Nanobody edits against bacterial single-stranded DNA-binding protein

Target sequence: MLNKVFLIGRLGADPEVRYTPDGLMVVNFNMATDEVRKDKNGEKIQRTEWHRIVTFGKLAEICANYLVKGKLVYIEGRIQSRSWKDDEGNKRSVTEIIATDMKMLDAKGQGKAPAETEPPVVPEIESLPEDDVPF

Starting nanobody, numbered sequentially along the chain: EVQLVESGGGLVQAGGFLRLSCELRGSISSLNIAAWFRQAPGKEREFVAGMSRYTLYAEFVKGRFTISRDNAKSTVYLQMSSLKPEDTAIYFCARLKPGYVLRRAEYYDYWGRGTQVTVSS

Computed backbone of the complex, before any changes:
């Protein structure tokens, strides 16, 4: 079975940094990928897709220390969906990319803010998902 | 009861060095995230550096400060170099429970009284 995701895009905000009860660093951020197309009148249409990226451990430490809003990054990872019930009892879900690799693609201090948006509020991941653990 | 005791502040010329110390006293041990914040007059406290097994630095540090710890003494250090007048502030040591956001001061539950750092031009 294969579950791989590859993204190149820009951070929408500085990463959020958390620490699990086991002492593992967890870093999440949203990144935007843009696609420019033309409509039937030849006018440019920009479509932005937002991706929730989650990193753990040493990769999280690197992301936390080097990534800022607007940074252009390459992300390699796998897709994972989570479900929960909110305070009103409604079922909610989120799709996340559990990153396994990150590369910075622009020069230090260079970056352009992506289109502004408000990412949804989601519960934090408290530990590595079990399918990340070999065996 | 948890207590945080800072020391090592003082007056220093621009370009100078200081080492701040934070002794963690009480029943708290290996799972604590220790962090340094600073507050200039009229400004909000801002995150400087934090550590557990991993380290995190504010962007304005730019490699000038190093956080470290001495587990035998339950002490966390902030080594400051290449100090600038804009580094003038009260520096606070703080402790965070796991699961909370490291850069946000409102999530820290224990604070020291602070130590003054003054950098003259």
């Amino acid at each position: 079975m294969l579950n791989k995701v590859f993204l190149i895009g820009r951070l929408g905000a500085d990463p959020e940094v958390r620490y699990t009860p086991d002492g593992l660093m967890v870093v999440n951020f949203n990144m935007a990928t843009d696609e420019v197309r033309k409509d039937k009148n030849g006018e440019k249409i920009q479509r932005t897709e937002w991706h929730r990226i989650v990193t753990f451990g040493k990769l999280a430490e690197i992301c936390a220390n080097y990534l800022v809003k607007g940074k252009l990054v390459y992300i390699e990872g796998r897709i994972q969906s989570r479900s929960w019930k909110d305070d009103e009892g409604n079922k909610r879900s989120v799709t996340e990319i559990i990153a396994t690799d990150m590369k910075m693609l622009d020069a230090k201090g260079q970056g352009k803010a992506p289109a502004e948006t408000e990412p949804p509020v989601v519960p934090e991941i408290e530990s590595l998902p079990e399918d990340d653990v070999p065996f | 009861e948890v207590q945080l005791v800072e020391s090592g502040g003082g007056l220093v010329q621009a370009g100078g060095f200081l080492r701040l110390s934070c002794e963690l006293r009480g029943s708290i041990s290996s799972l604590n995230i220790a962090a340094w914040f600073r507050q200039a007059p009229g400004k909000e406290r801002e995150f400087v550096a934090g550590m557990s097994r991993y380290t995190l630095y504010a962007e304005f540090v730019k490699g000038r400060f190093t956080i470290s710890r001495d587990n035998a003494k339950s002490t966390v250090y902030l080594q400051m170099s290449s100090l600038k007048p804009e580094d003038t502030a009260i520096y606070f040591c703080a402790r965070l429970k796991p699961g909370y956001v490291l850069r946000r001061a409102e999530y820290y539950d224990y604070w020291g009284r602070g130590t003054q750092v003054t950098v003259s031009s």

All structures and effects reported here were computed by structure prediction, not measured.

Candidate 1. The variant with L to D at position 31 and G to T at position 99 showed a predicted loss in affinity. In the starting design, L31 in CDR1 only grazed target P21, while G99 in CDR3 made a backbone-to-backbone hydrogen bond with target Y19. The variant had no reliable pose. Threonine's branch may have disturbed that pairing, although the added aspartate could also have been responsible.

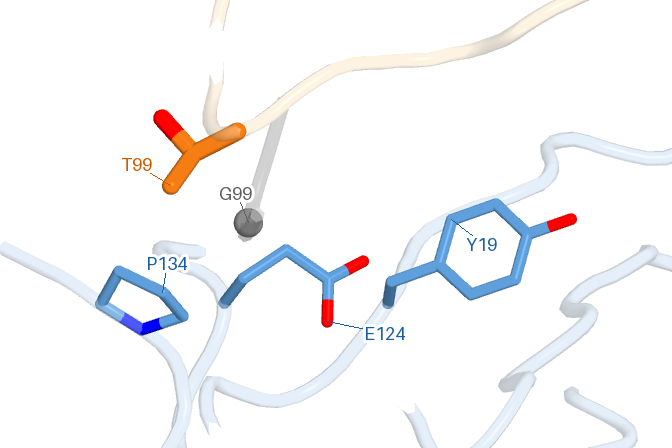
G to T at position 99 near target Y19, E124 and P134, with the old side chain gray, the new one orange and target residues blue. In every panel, a dashed line is a polar contact in that particular model; some don't hold up in repeat predictions, and the text doesn't count them.

Candidate 2. S to G at position 52 and G to Y at position 99 were evaluated together, and the predicted effect was favorable. In CDR2, S52 had rested against target Y19, whereas G52 hydrogen-bonded to it through the backbone. Y99 kept the pairing with target Y19, added a backbone bond to target R18, and packed against target T20, P21, I125 and V133. Binder R53 gained a salt bridge to target D22 and a backbone bond to target G23, while binder Y54 and V101 lost packing with target L24 and E16, respectively. The new ring and a closer CDR2 fit may both have helped. This became the incumbent.

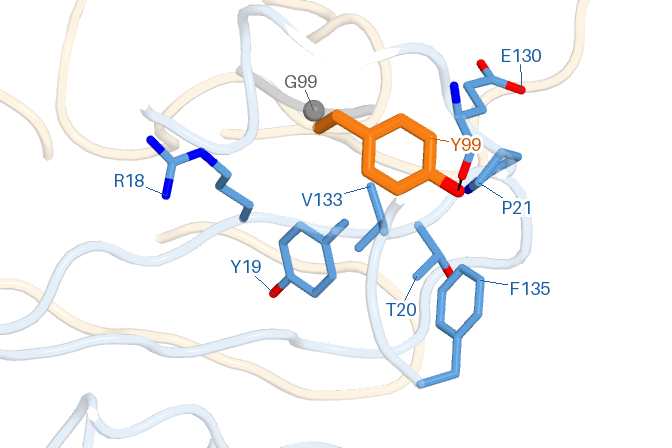
G to Y at position 99, overlaid beside target R18, Y19, T20, P21 and V133.

Candidate 3. G to W at position 50 with P to V at position 98 was a probable large impairment. G50 in CDR2 had only brushed target Y19, and P98 in CDR3 had lain against target P21. The variant could not be placed with confidence. Tryptophan may have lacked room, or the loop may have needed proline's rigidity.

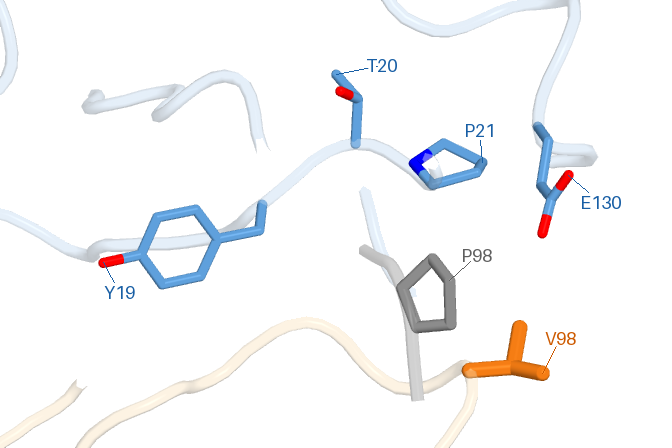
P to V at position 98, overlaid near target Y19, T20 and P21.

Candidate 4. With I to N at position 33 and P to Y at position 98, predicted affinity fell far below the incumbent's. I33 in CDR1 had packed on target Y19, and P98 on target P21. No dependable pose emerged, plausibly because two compact nonpolar contacts were exchanged for a polar amide and a bulky ring.

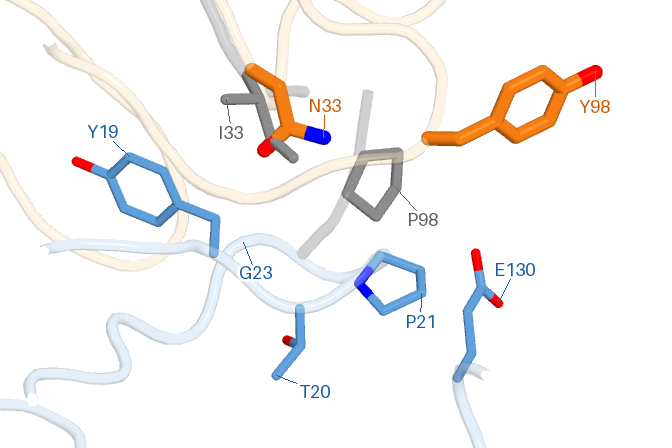
I to N at position 33 and P to Y at position 98, overlaid near target Y19 and P21.

Candidate 5. When the edits were G to Y at position 52 and L to W at position 56, modelled binding went down sharply. G52 had bonded to target Y19, and L56 in CDR2 had sat between target V17 on a strand and target A64 and N65 on a helix. The pose became uncertain, and either large ring could have crowded this surface.

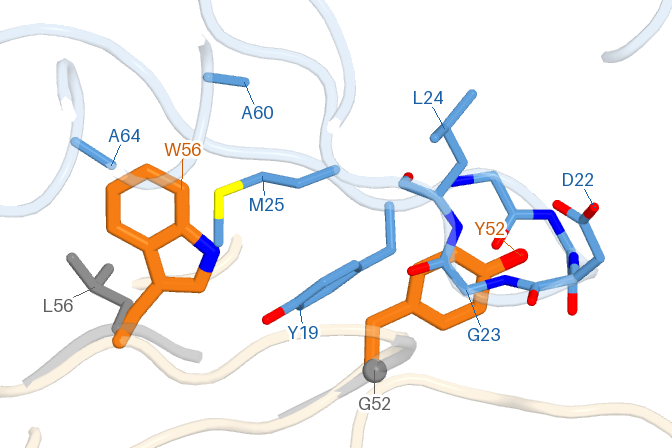
G to Y at position 52 and L to W at position 56, overlaid near target Y19, M25 and A64.

Candidate 6. Introducing L to F at position 102 and Y to E at position 107, both in CDR3, greatly lowered predicted affinity. L102 had paired with the backbone of target V17 and packed against target V17 and Y19, while Y107 only skimmed target E126. No trustworthy pose remained. Phenylalanine may have been too large, or the new glutamate may have repelled target E126.

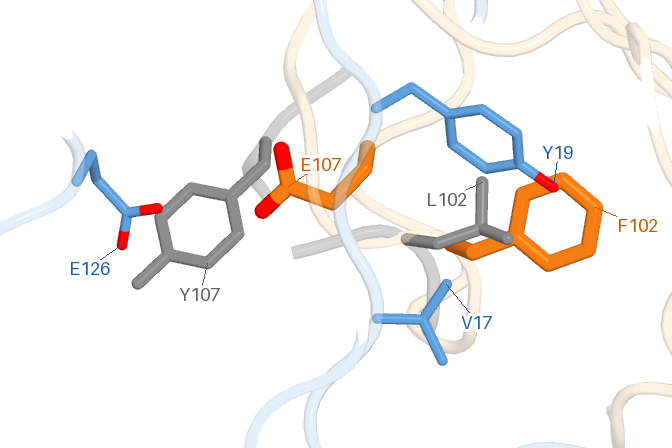
L to F at position 102 and Y to E at position 107, with target V17, Y19 and E126.

Candidate 7. The variant with G to I at position 52 and Y to I at position 100 showed a large predicted loss in affinity. G52 had bonded to target Y19, and Y100 in CDR3 had leaned on target E126. The model found no convincing placement. A branched side chain at 52 may have blocked the close approach, though losing the ring at 100 could also have mattered.

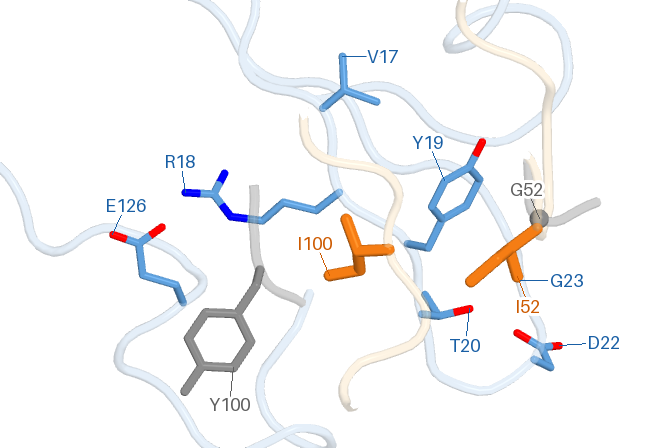
G to I at position 52 and Y to I at position 100, overlaid near target Y19 and E126.

Candidate 8. P to N at position 98 and Y to W at position 107 were evaluated together, and the prediction was strongly unfavorable. The pose was unresolved. Since Y107 had hardly met target E126, losing P98's fit against target P21 seemed the likelier cause, though neither edit was tried alone.

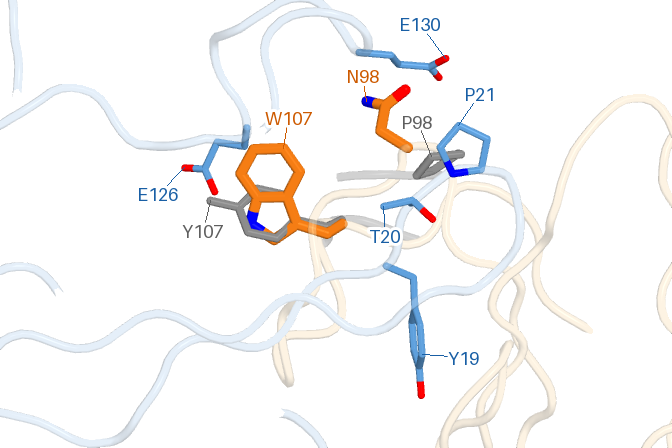
P to N at position 98 and Y to W at position 107, overlaid near target P21 and E126.

Candidate 9. T to D at position 55 with P to I at position 98 was a probable severe impairment. T55 in CDR2 had made backbone bonds to target E61 and N65, plus a side-chain bond to target E61. No reliable complex was predicted. Aspartate would have put negative charge beside that glutamate, and the proline facing target P21 was also gone.

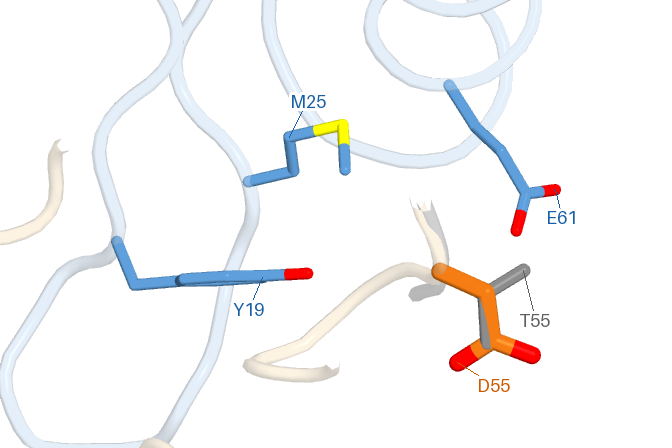
T to D at position 55, overlaid near target Y19, M25 and E61.

Candidate 10. With I to T at position 33 and G to D at position 52, predicted affinity was greatly diminished. Both original residues had contacted target Y19, and the variant had no credible pose. Threonine offered less nonpolar surface to that ring, and aspartate may have forced a charge into a tight space.

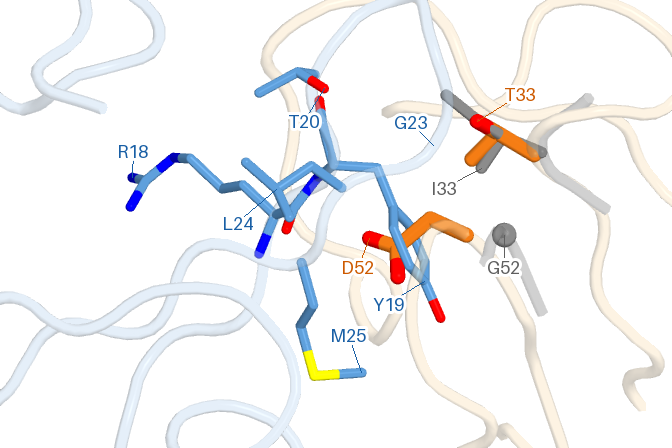
I to T at position 33 and G to D at position 52, overlaid near target Y19, G23 and M25.

Candidate 11. When the edits were L to Y at position 56 and P to D at position 98, modelled binding dropped steeply. L56 had packed against target V17, A64 and N65, and P98 against target P21. The variant found no settled position. Tyrosine may have been too big at 56, and aspartate was a poor chemical match for a proline ring.

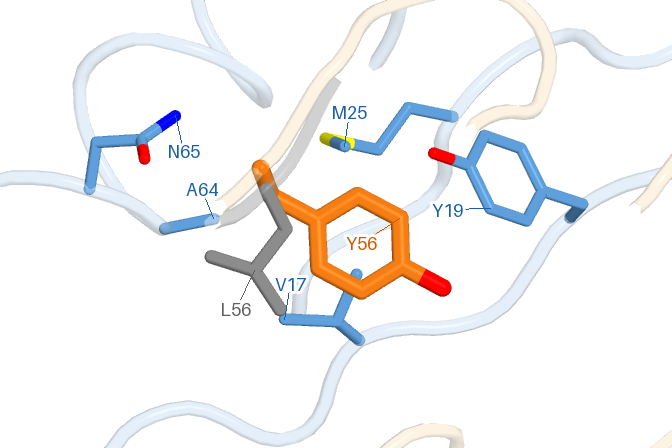
L to Y at position 56, overlaid near target V17, A64 and N65.

Candidate 12. Introducing I to L at position 33 and Y to L at position 54 lowered predicted affinity by a wide margin. I33 had touched target Y19. Y54 in CDR2 had bonded to target Y19 through its backbone and spread across target M25, G57, K58 and E61. The pose was lost, perhaps because leucine could not cover that broad patch, though the shape change at 33 may have contributed.

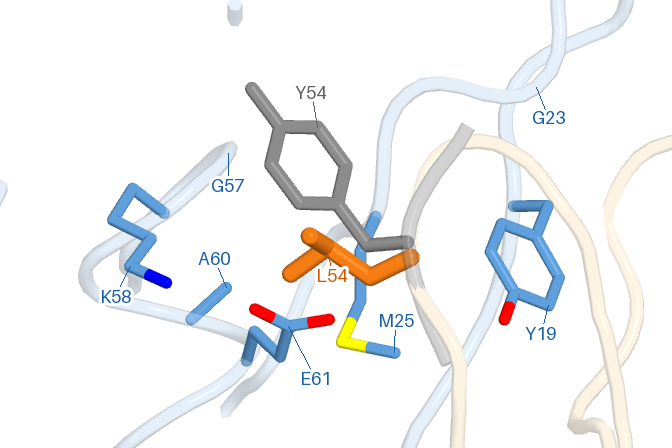
Y to L at position 54, overlaid near target M25, G57, K58 and E61.

Candidate 13. The variant with T to I at position 55 and E to L at position 59 showed a predicted gain in affinity. I55 kept the backbone bonds to target E61 and N65 but gave up threonine's side-chain bond, which therefore appeared dispensable. Position 59 in CDR2 made no consistent target contact before or after. The contacts did not explain the gain, and both edits were carried into the new incumbent.

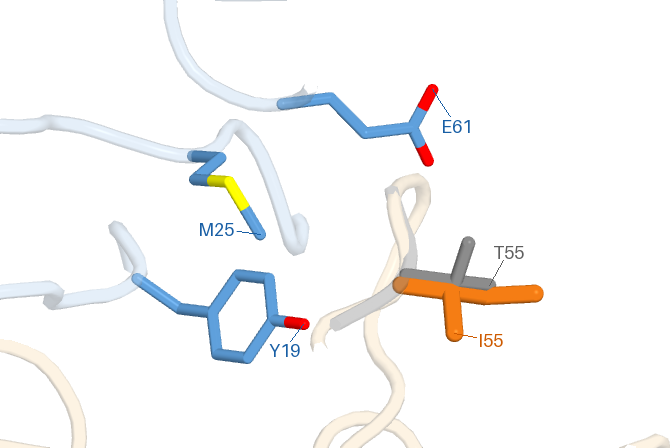
T to I at position 55, with target Y19, M25 and E61.

Candidate 14. Y to W at position 100 was evaluated alone, and the prediction was strongly unfavorable. In this incumbent, Y100 only grazed target V17, R18 and Y19, yet the variant had no dependable pose. Such light contacts did not account for the loss, and the larger ring may instead have altered the shape of CDR3.

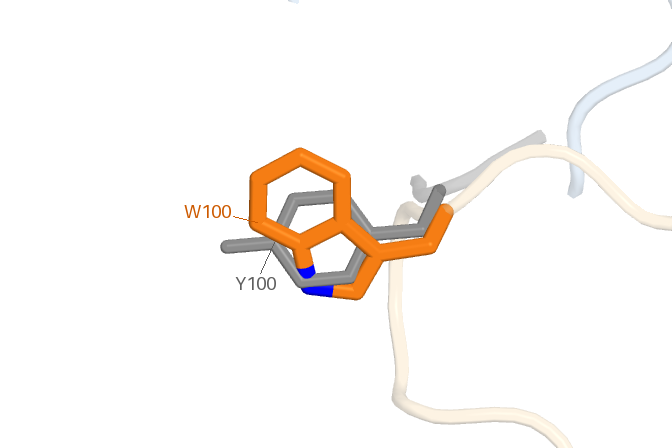
Y to W at position 100, with no target residue close enough to be drawn.

Candidate 15. Y to I at position 54 with L to N at position 102 was a probable large impairment. Y54 had spanned target L24, M25, G57, K58 and E61, and L102 had packed on target V17 and Y19. No confident placement followed. Isoleucine lacked the ring's reach and asparagine lacked leucine's nonpolar surface, so either contact could have suffered.

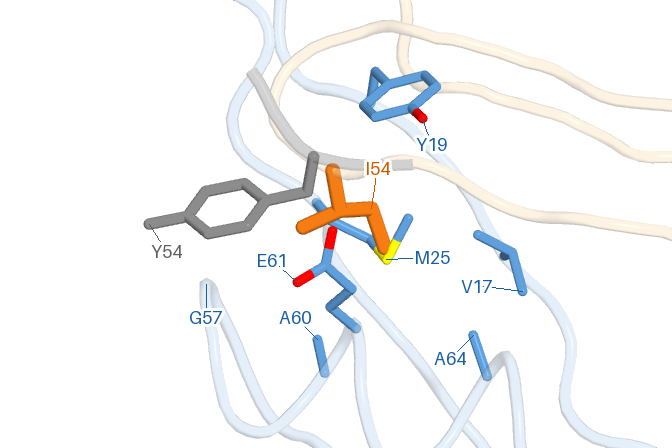
Y to I at position 54, overlaid near target M25, G57 and E61.

Candidate 16. With L to V at position 102, predicted affinity improved over the incumbent. V102 kept the backbone pairing with target V17 and the packing on target V17 and Y19, and also packed against target R18. Valine is compact and favors extended backbones, which may have seated it better along the target strand. The edit was kept.

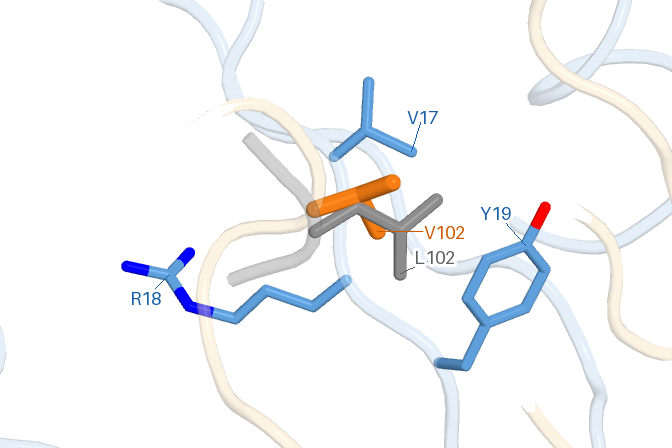
L to V at position 102, with target V17, R18 and Y19.

Candidate 16 was the best design overall, with a confidently modelled interface and far better predicted binding than the start. It carried G52, I55, L59, Y99 and V102.

Final sequence: EVQLVESGGGLVQAGGFLRLSCELRGSISSLNIAAWFRQAPGKEREFVAGMGRYILYALFVKGRFTISRDNAKSTVYLQMSSLKPEDTAIYFCARLKPYYVVRRAEYYDYWGRGTQVTVSS

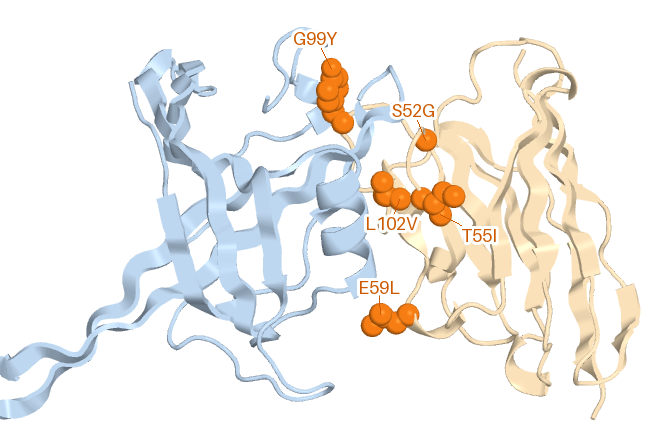
The final complex, with the target pale blue, the binder pale orange and side chains that differ from the start as orange spheres.

The predictions favored a binder that gripped the target's V17 to T20 strand through backbone bonds from positions 99 and 102. They preferred tyrosine at 99, reaching target T20, P21 and V133, and a compact nonpolar residue at 102. Binder I33 packed on target Y19, P98 met target P21, and R53 paired with target D22. Along the target's K58 to N65 helix, the favored arrangement was an aromatic ring at 54, leucine at 56, and backbone bonds from 55 and 57, with no need for a polar side chain at 55.

The predictions argued against replacing P98, I33 or Y54, putting bulk or charge at 52, placing rings at 56 or 102, and adding acids near target E61 or E126. Those warnings all came from paired edits and remained inferences. Only the penalty for tryptophan at 100 and the benefit of valine at 102 were isolated.